Designing a minibinder against FruA

The target is the bacterial PTS system fructose-specific EIIABC component FruA.

Target sequence: MEIKDVLDTKLMILDIKSQSKKEVVKELIKPLVKEGIVKNQDSFFETIMHRETLSTTGIGMGIAIPHGKSDMVTRPSIVFGKSKEGVDYEALDGEPSYIFFLIAVPEGSDNEHLKVLSQLSRKLMHEETRTKLMQATSEEEVIRVFD

Starting binder sequence: QRRRRRIRRQIRRLLEEIAEASGLDVDEFEEDLENDGFSEEDLELARFLLYFLLNIIREFRSGR

Co-folded model of the target and the binder:
């Protein structure tokens, strides 16, 4: 399983309007609920926010990776989100976050979804990847960044 | 230059821990590190990403 095989144009928000950490997590969960991947929005929101209170997933350099493992999740999924204006996500470097990968994992998943996370990490360390994501204007363009 | 080498060592240690904790194959990531085109900031981002990946692996394995 590769990251390009997990990305779904229906799980992308190219113009996040939210301005706060809680709002952006709520916004990123909505496509998962719409597609039937997350059974209960409020339950999954609380799972992610509980994890965020332990330590932020605003890792810096404009990137955040909110994530949660829950029996409300029916299959491993990644939501891509982009904010042109930036979100105060309490990032480790004190800067706004612009690119979001929200990661949803079912209880009892095997390690296959972890390969996708490793591939994502590897891709994002390249400045070219980060630049292309910021410049992307369509969902298909986002997928092509990971080809 | 000295700082970049230290960051690379930290990354390799994290990759070893990820491989041990998860069984993931980290060879492609290690190959990327040998291709010396990354800035200090790129390497710091990679280190943070791997630190969070390791934490995710541990959380998902313990959150049963």
């Amino acid at each position: 399983m590769e990251i390009k095989d997990v990305l779904d144009t229906k799980l992308m928000i190219l113009d996040i309007k939210s301005q706060s950490k809680k709002e952006v997590v709520k916004e990123l969960i909505k496509p998962l609920v719409k597609e039937g991947i997350v059974k209960n929005q409020d339950s999954f929101f609380e799972t992610i926010m509980h994890r965020e209170t332990l330590s932020t997933t605003g890792i810096g350099m404009g990137i955040a990776i909110p994530h949660g493992k829950s029996d409300m999740v029916t299959r491993p999924s990644i939501v891509f989100g982009k904010s042109k204006e930036g979100v105060d996500y309490e990032a480790l470097d004190g800067e706004p976050s612009y690119i979001f990968f929200l990661i949803a994992v079912p209880e009892g998943s095997d390690n296959e979804h972890l390969k996708v996370l490793s591939q994502l990490s590897r891709k994002l360390m390249h400045e070219e990847t980060r630049t292309k994501l910021m410049q992307a204007t369509s969902e298909e363009e986002v997928i092509r960044v990971f080809d | 230059q000295r700082r970049r080498r230290r960051i690379r060592r930290q990354i390799r240690r994290l990759l070893e821990e990820i491989a041990e904790a998860s069984g993931l194959d980290v060879d492609e990531f290690e190959e990327d590190l040998e291709n010396d085109g990354f800035s200090e900031e790129d390497l710091e981002l990679a280190r943070f990403l791997l630190y969070f990946l390791l934490n995710i692996i541990r959380e998902f394995r313990s959150g049963r």

Every structure and binding outcome here is a computational prediction, not a measurement.

Round 1. Does S22N/R64Q help or hurt? Binder Ser22 hydrogen-bonds through its backbone to target Asn111, and binder Arg64 grazes target Glu107.

Prediction: Neither. Asn22 only brushes target Asn111 and Leu114, and Gln64 only brushes target Lys69 and Gly108. Both positions seem peripheral. The starting sequence remains the working design, the best so far and the basis for the next swaps.

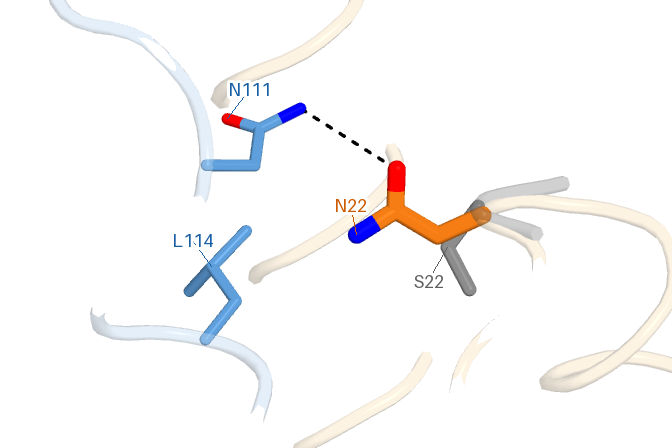
S22N near target Asn111 and Leu114, with the old side chain gray, the new one orange and target residues blue. Each close-up shows one of several predicted models, with close polar atoms joined by dashes; the description keeps to bonds found in a majority of the models.

Round 2. Any binding benefit from I57R/E59G? Binder Ile57 rests on target Leu114, while binder Glu59 forms a salt bridge with target Arg51 and a hydrogen bond with His67.

Prediction: No benefit, no harm. Arg57 keeps the Leu114 contact and its backbone bonds to target Lys69, but Gly59 makes no lasting contact. Gains elsewhere, such as binder Phe48 meeting target Ile59, may offset the losses. Neither swap is kept.

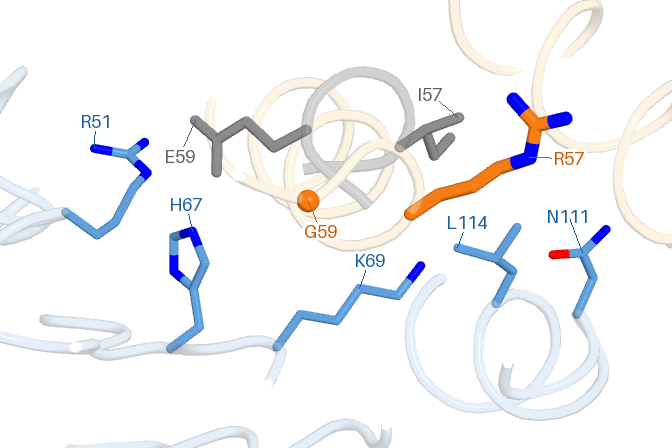
I57R/E59G with target Arg51, His67, Lys69 and Leu114.

Round 3. What is the expected affinity change for F52W? Binder Phe52, in the third helix, lies against target Thr57, Ile59 and Ile65.

Prediction: An increase. Trp52 contacts target Ile65, His67, Ile103 and Leu117, and hydrogen-bonds to His67. The larger ring probably fills this mostly hydrophobic patch better, and it offers an NH donor that phenylalanine lacks. F52W joins the working design.

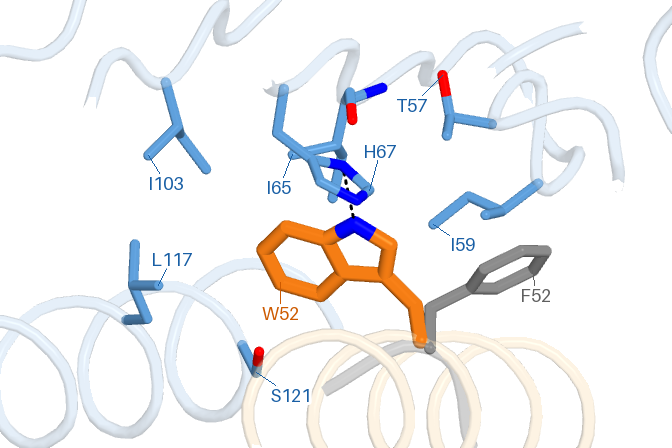
F52W among target Ile59, Ile65, His67, Ile103 and Leu117.

Round 4. Does F38Y/I56N help or hurt? Binder Phe38, in a loop, covers target Met125 and His126, and binder Ile56 sits against target His67 and Leu117.

Prediction: It hurts badly. The binder cannot be placed reliably, so there are no new contacts to interpret. Adding polar groups at packed positions may be costly, but neither swap can be singled out. Both are dropped.

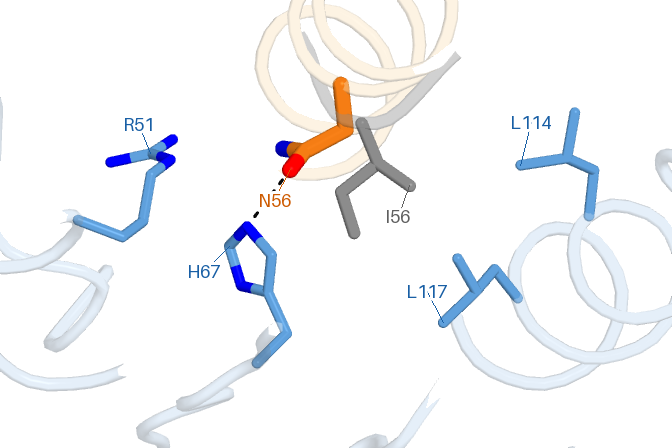
I56N with target His67 and Leu117.

Round 5. Any binding benefit from L53Y/F60Y? Binder Leu53 touches target Leu117 and Ser118. Binder Phe60 touches target Lys69, Val105 and His113, and its backbone bonds to Lys69.

Prediction: None. The pair is a large liability. Tyr53 keeps the same neighbors, while Tyr60 lies on target Val105 and Leu114 without the Lys69 bond. Binder Trp52 and Glu59 lose their hydrogen bonds to target His67, suggesting that the added hydroxyls, one or both, nudge the helix. The working design stands.

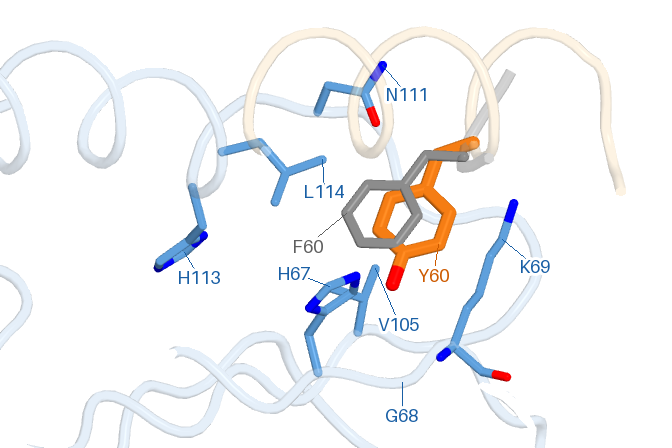
F60Y with target Lys69, Val105, His113 and Leu114.

Round 6. What is the expected affinity change for D42N/A46I? Early in the third helix, binder Asp42 forms a salt bridge with target Arg130, and binder Ala46 touches target Met125.

Prediction: An increase. Asn42 hydrogen-bonds to Arg130 and the Met125 backbone, and Ile46 sets more hydrocarbon against Met125. Binder Leu33 and Asp32 also reach target Met125 and His126, respectively. An amide can donate a hydrogen bond where aspartate cannot, so either that or fuller packing could explain the gain. Both swaps are carried forward.

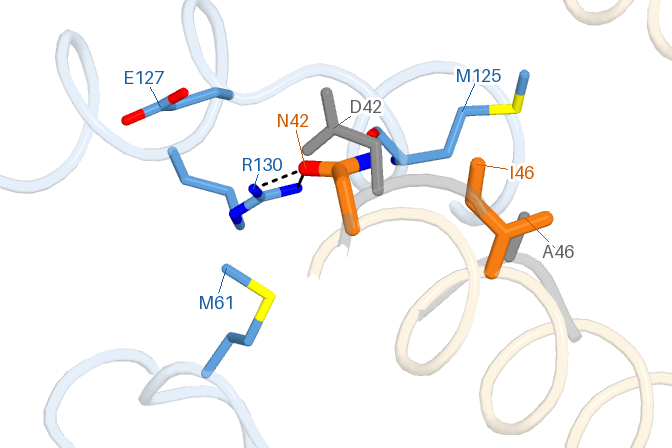
D42N/A46I with target Met125 and Arg130.

Round 7. Does S39T/R61L help or hurt? Binder Ser39 sits in a loop with no regular target partner, and binder Arg61 leans on target Leu114.

Prediction: It hurts. Thr39 is likewise unengaged and Leu61 still meets Leu114, so the contacts do not explain the decline. Neither swap is kept.

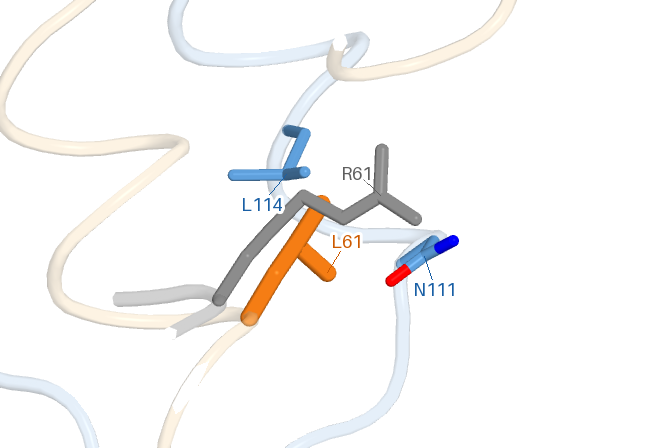
R61L near target Asn111 and Leu114.

Round 8. Any binding benefit from L49V/R61H? Binder Leu49 nestles among target Ile59, Leu124 and Met125, while binder Arg61 touches target Leu114.

Prediction: None. This is a serious liability. Val49 retains only Ile59, and His61 merely skims target Asn111. The shorter valine probably cannot span this hydrophobic patch, although the histidine may share the blame. The working design is unchanged.

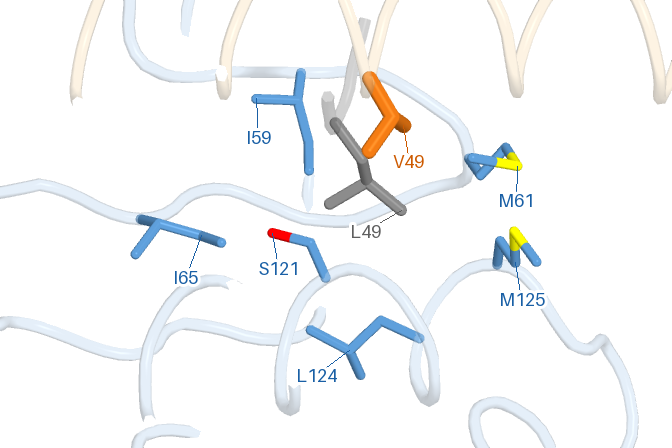
L49V among target Ile59, Leu124 and Met125.

Round 9. What is the expected affinity change for F38L? The ring of binder Phe38 lies over target Met125 and His126.

Prediction: A large decrease. Leu38 has no consistent contact with the target, and binder Asn42 loses its bond to the Met125 backbone. Hydrophobicity alone seems insufficient here, probably because leucine lacks the ring's reach and flat face. Phe38 stays.

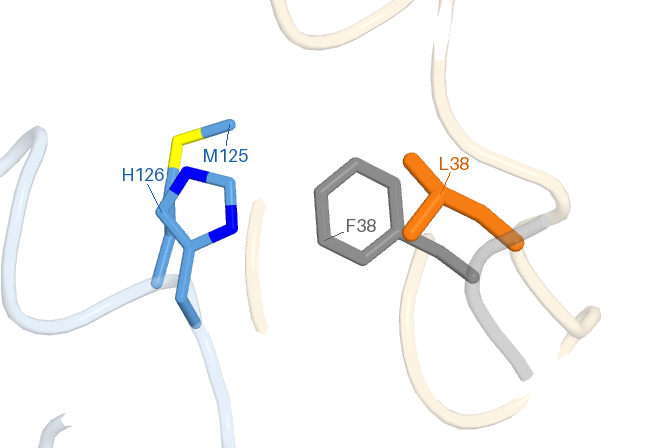
F38L beside target Met125 and His126.

Round 10. Does F29I/L53F help or hurt? Binder Phe29, in the second helix, touches target Ser121, Arg122 and Met125. Binder Leu53 touches target Leu117 and Ser118.

Prediction: Neither. Ile29 keeps Arg122 and Met125, Phe53 keeps leucine's partners, and binder Leu49 picks up Ser121. These hydrophobic replacements appear to cover much the same surface. They are not adopted.

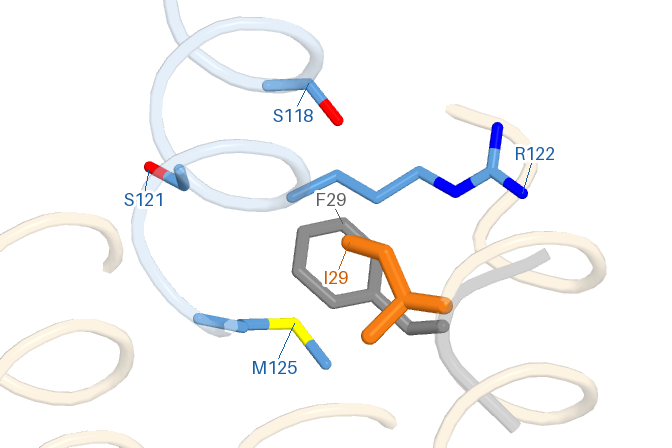
F29I with target Ser121, Arg122 and Met125.

Round 11. Any binding benefit from R61K? Binder Arg61 meets target Leu114 from the end of the third helix.

Prediction: No benefit, no harm. Lys61 leaves Leu114 and just grazes target Asn111, so that packing seems dispensable. Lysine preserves the positive charge that leucine and histidine remove, which may matter, though neither of those is tested alone. Arg61 stays.

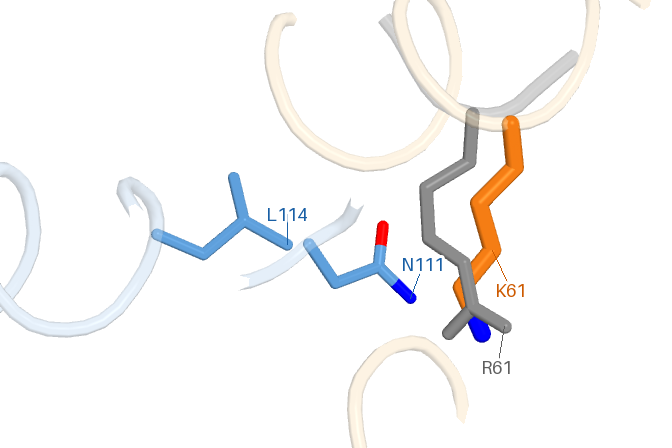
R61K near target Asn111 and Leu114.

Round 12. What is the expected affinity change for F29M/L45F? Binder Phe29 contacts target Ser121, Arg122 and Met125. Binder Leu45 contacts target Ile59, Gly60, Met61 and Arg130.

Prediction: A large increase. Met29 holds Arg122 and Met125, while Phe45 keeps leucine's partners and adds target Ile63. Binder Trp52 gains target Thr57 and Ile59, and binder Leu49 trades Ile59 for Ser121. The ring plausibly covers the target loop more fully while flexible methionine lets the helices settle, but their contributions cannot be separated. Both enter the working design.

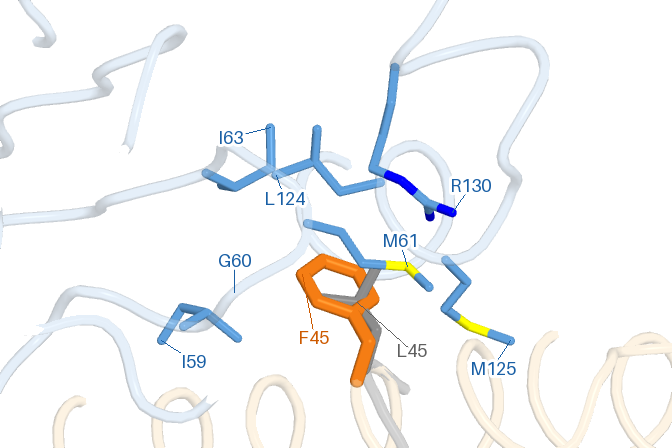
L45F with target Ile59, Gly60, Met61, Ile63 and Arg130.

Round 13. Does E28D/F48N help or hurt? Binder Glu28 forms a salt bridge with target Arg122, and binder Phe48 rests on target Leu92.

Prediction: Neither. Asp28 preserves the bridge, and Asn48 still touches Leu92 while hydrogen-bonding to the backbone of target Ile59. That bond may compensate for the missing ring. The working design stands.

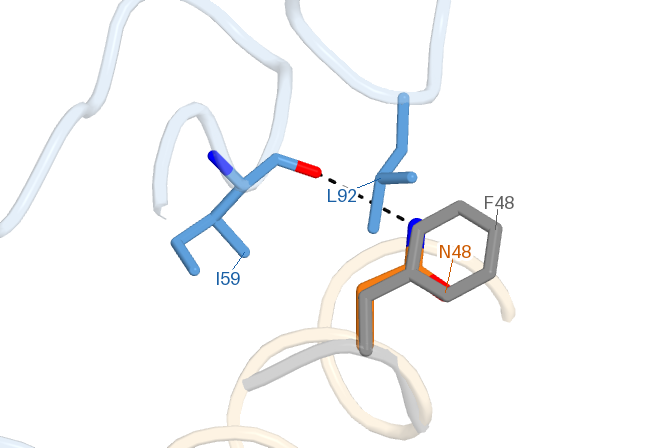
F48N with target Ile59 and Leu92.

Round 14. Any binding benefit from F45P/R61K? Binder Phe45 spreads across target Ile59, Gly60, Met61, Ile63 and Arg130, and binder Arg61 touches target Leu114.

Prediction: None. The pair is a major liability. Lys61 stays on Leu114, but Pro45 keeps only Met61, and binder Asn42 loses its bonds to target Met125 and Arg130. Since R61K alone is neutral in round 11, proline is the likely cause: it covers little surface and can distort a helix. Both swaps are discarded.

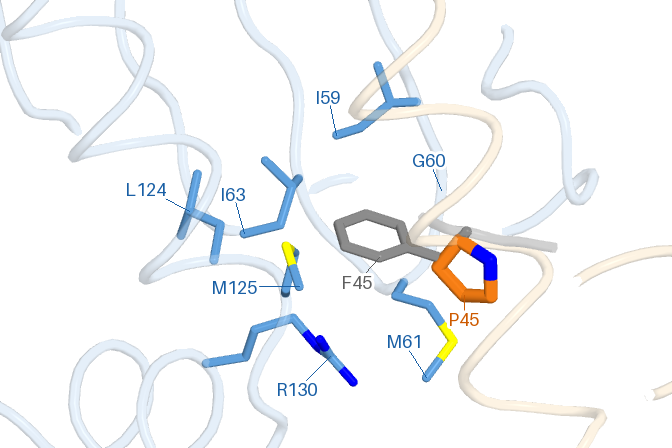
F45P with target Ile59, Met61, Ile63 and Arg130.

Round 15. What is the expected affinity change for E28D alone? Binder Glu28, in the second helix, lies against target Arg122 and pairs with its charge.

Prediction: None to speak of. Asp28 maintains the packing and the salt bridge, probably because the long, flexible arginine can meet either acid. Glu28 stays.

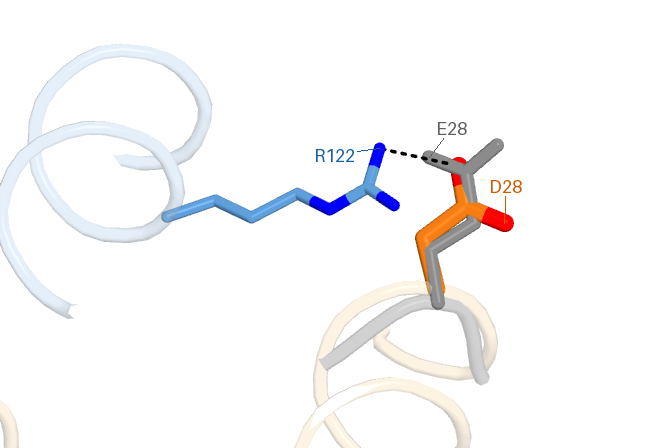
E28D beside target Arg122.

Round 16. Does F48W/E59Y help or hurt? Binder Phe48 touches target Leu92, while binder Glu59 pairs with target Arg51 and hydrogen-bonds to His67.

Prediction: It hurts. Trp48 leaves Leu92 and only brushes target Ile59. Tyr59 lies against Arg51 and His67 without the polar bonds, and binder Trp52 loses its hydrogen bonds to target His67 and the Ile65 backbone. Because losing Glu59 is tolerated in round 2, added bulk disturbing Trp52 is a plausible cause. Neither swap is kept.

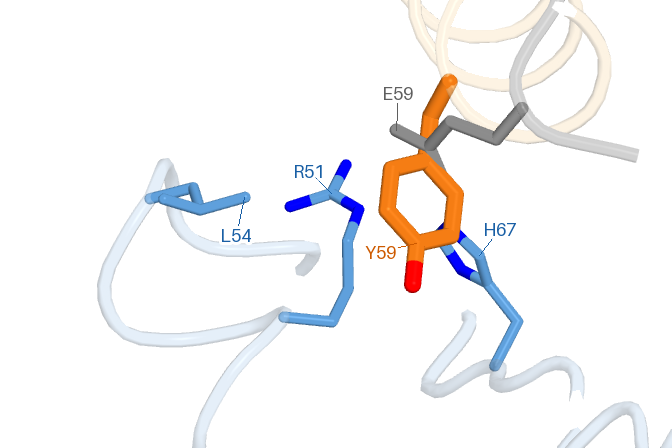
E59Y with target Arg51, Leu54 and His67.

Round 17. Any binding benefit from F48M/L49H? Binder Phe48 rests on target Leu92, and binder Leu49 on target Ser121, Leu124 and Met125.

Prediction: None. It is a large liability. Met48 keeps Leu92. His49 touches target Ile59, Ser121 and Met125 and bonds to the Ser121 backbone, but loses Leu124, while binder Asn42 loses its bonds to target Met125 and Arg130. A polar ring probably suits this hydrophobic spot poorly, though Met48 may contribute. Both are dropped.

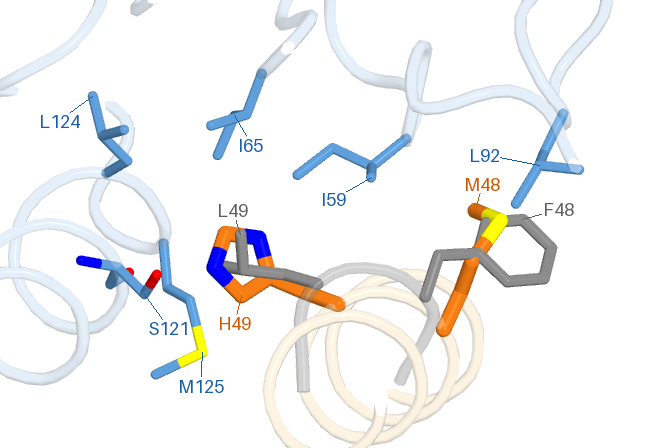
F48M/L49H with target Leu92, Ser121, Leu124 and Met125.

Which design is best overall? It is the working design from round 12, carrying F29M/D42N/L45F/A46I/F52W. It is predicted to bind far better than the start, with a confidently modelled interface.

Final sequence: QRRRRRIRRQIRRLLEEIAEASGLDVDEMEEDLENDGFSEENLEFIRFLLYWLLNIIREFRSGR

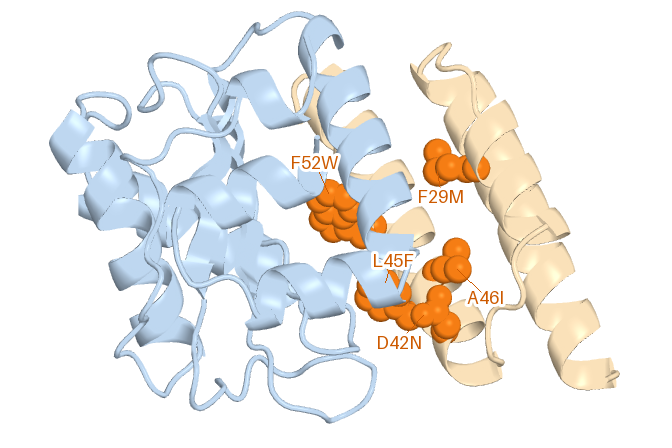
The whole final complex, with the target pale blue, the binder pale orange and side chains that differ from the start as orange spheres.

What does this target want from a binder? The predictions favor a hydrophobic face along the binder's third helix, with a few well-placed hydrogen bonds. Trp52, the only gain shown by a lone swap, fits against target Ile65, His67 and Ile103. Binder Phe45 covers the target loop around Met61, and binder Leu49 reaches target Leu124. Binder Leu53, Ile56 and Phe60 continue that face over target Leu117.

Around target Met125, the predictions favor the binder's aromatic Phe38, hydrophobic Met29 and Ile46, and the amide of Asn42. The evidence for Met29 with Phe45, and for Asn42 with Ile46, comes in pairs. Either acid at binder position 28 suits target Arg122, and either arginine or lysine serves at 61.

The predictions argue against leucine at binder position 38 and proline at 45. With less certainty, since the swaps come paired, they also disfavor valine or histidine at 49, asparagine at 56, tyrosine at 38, 53, 59 or 60, tryptophan at 48, threonine at 39, and leucine or histidine at 61.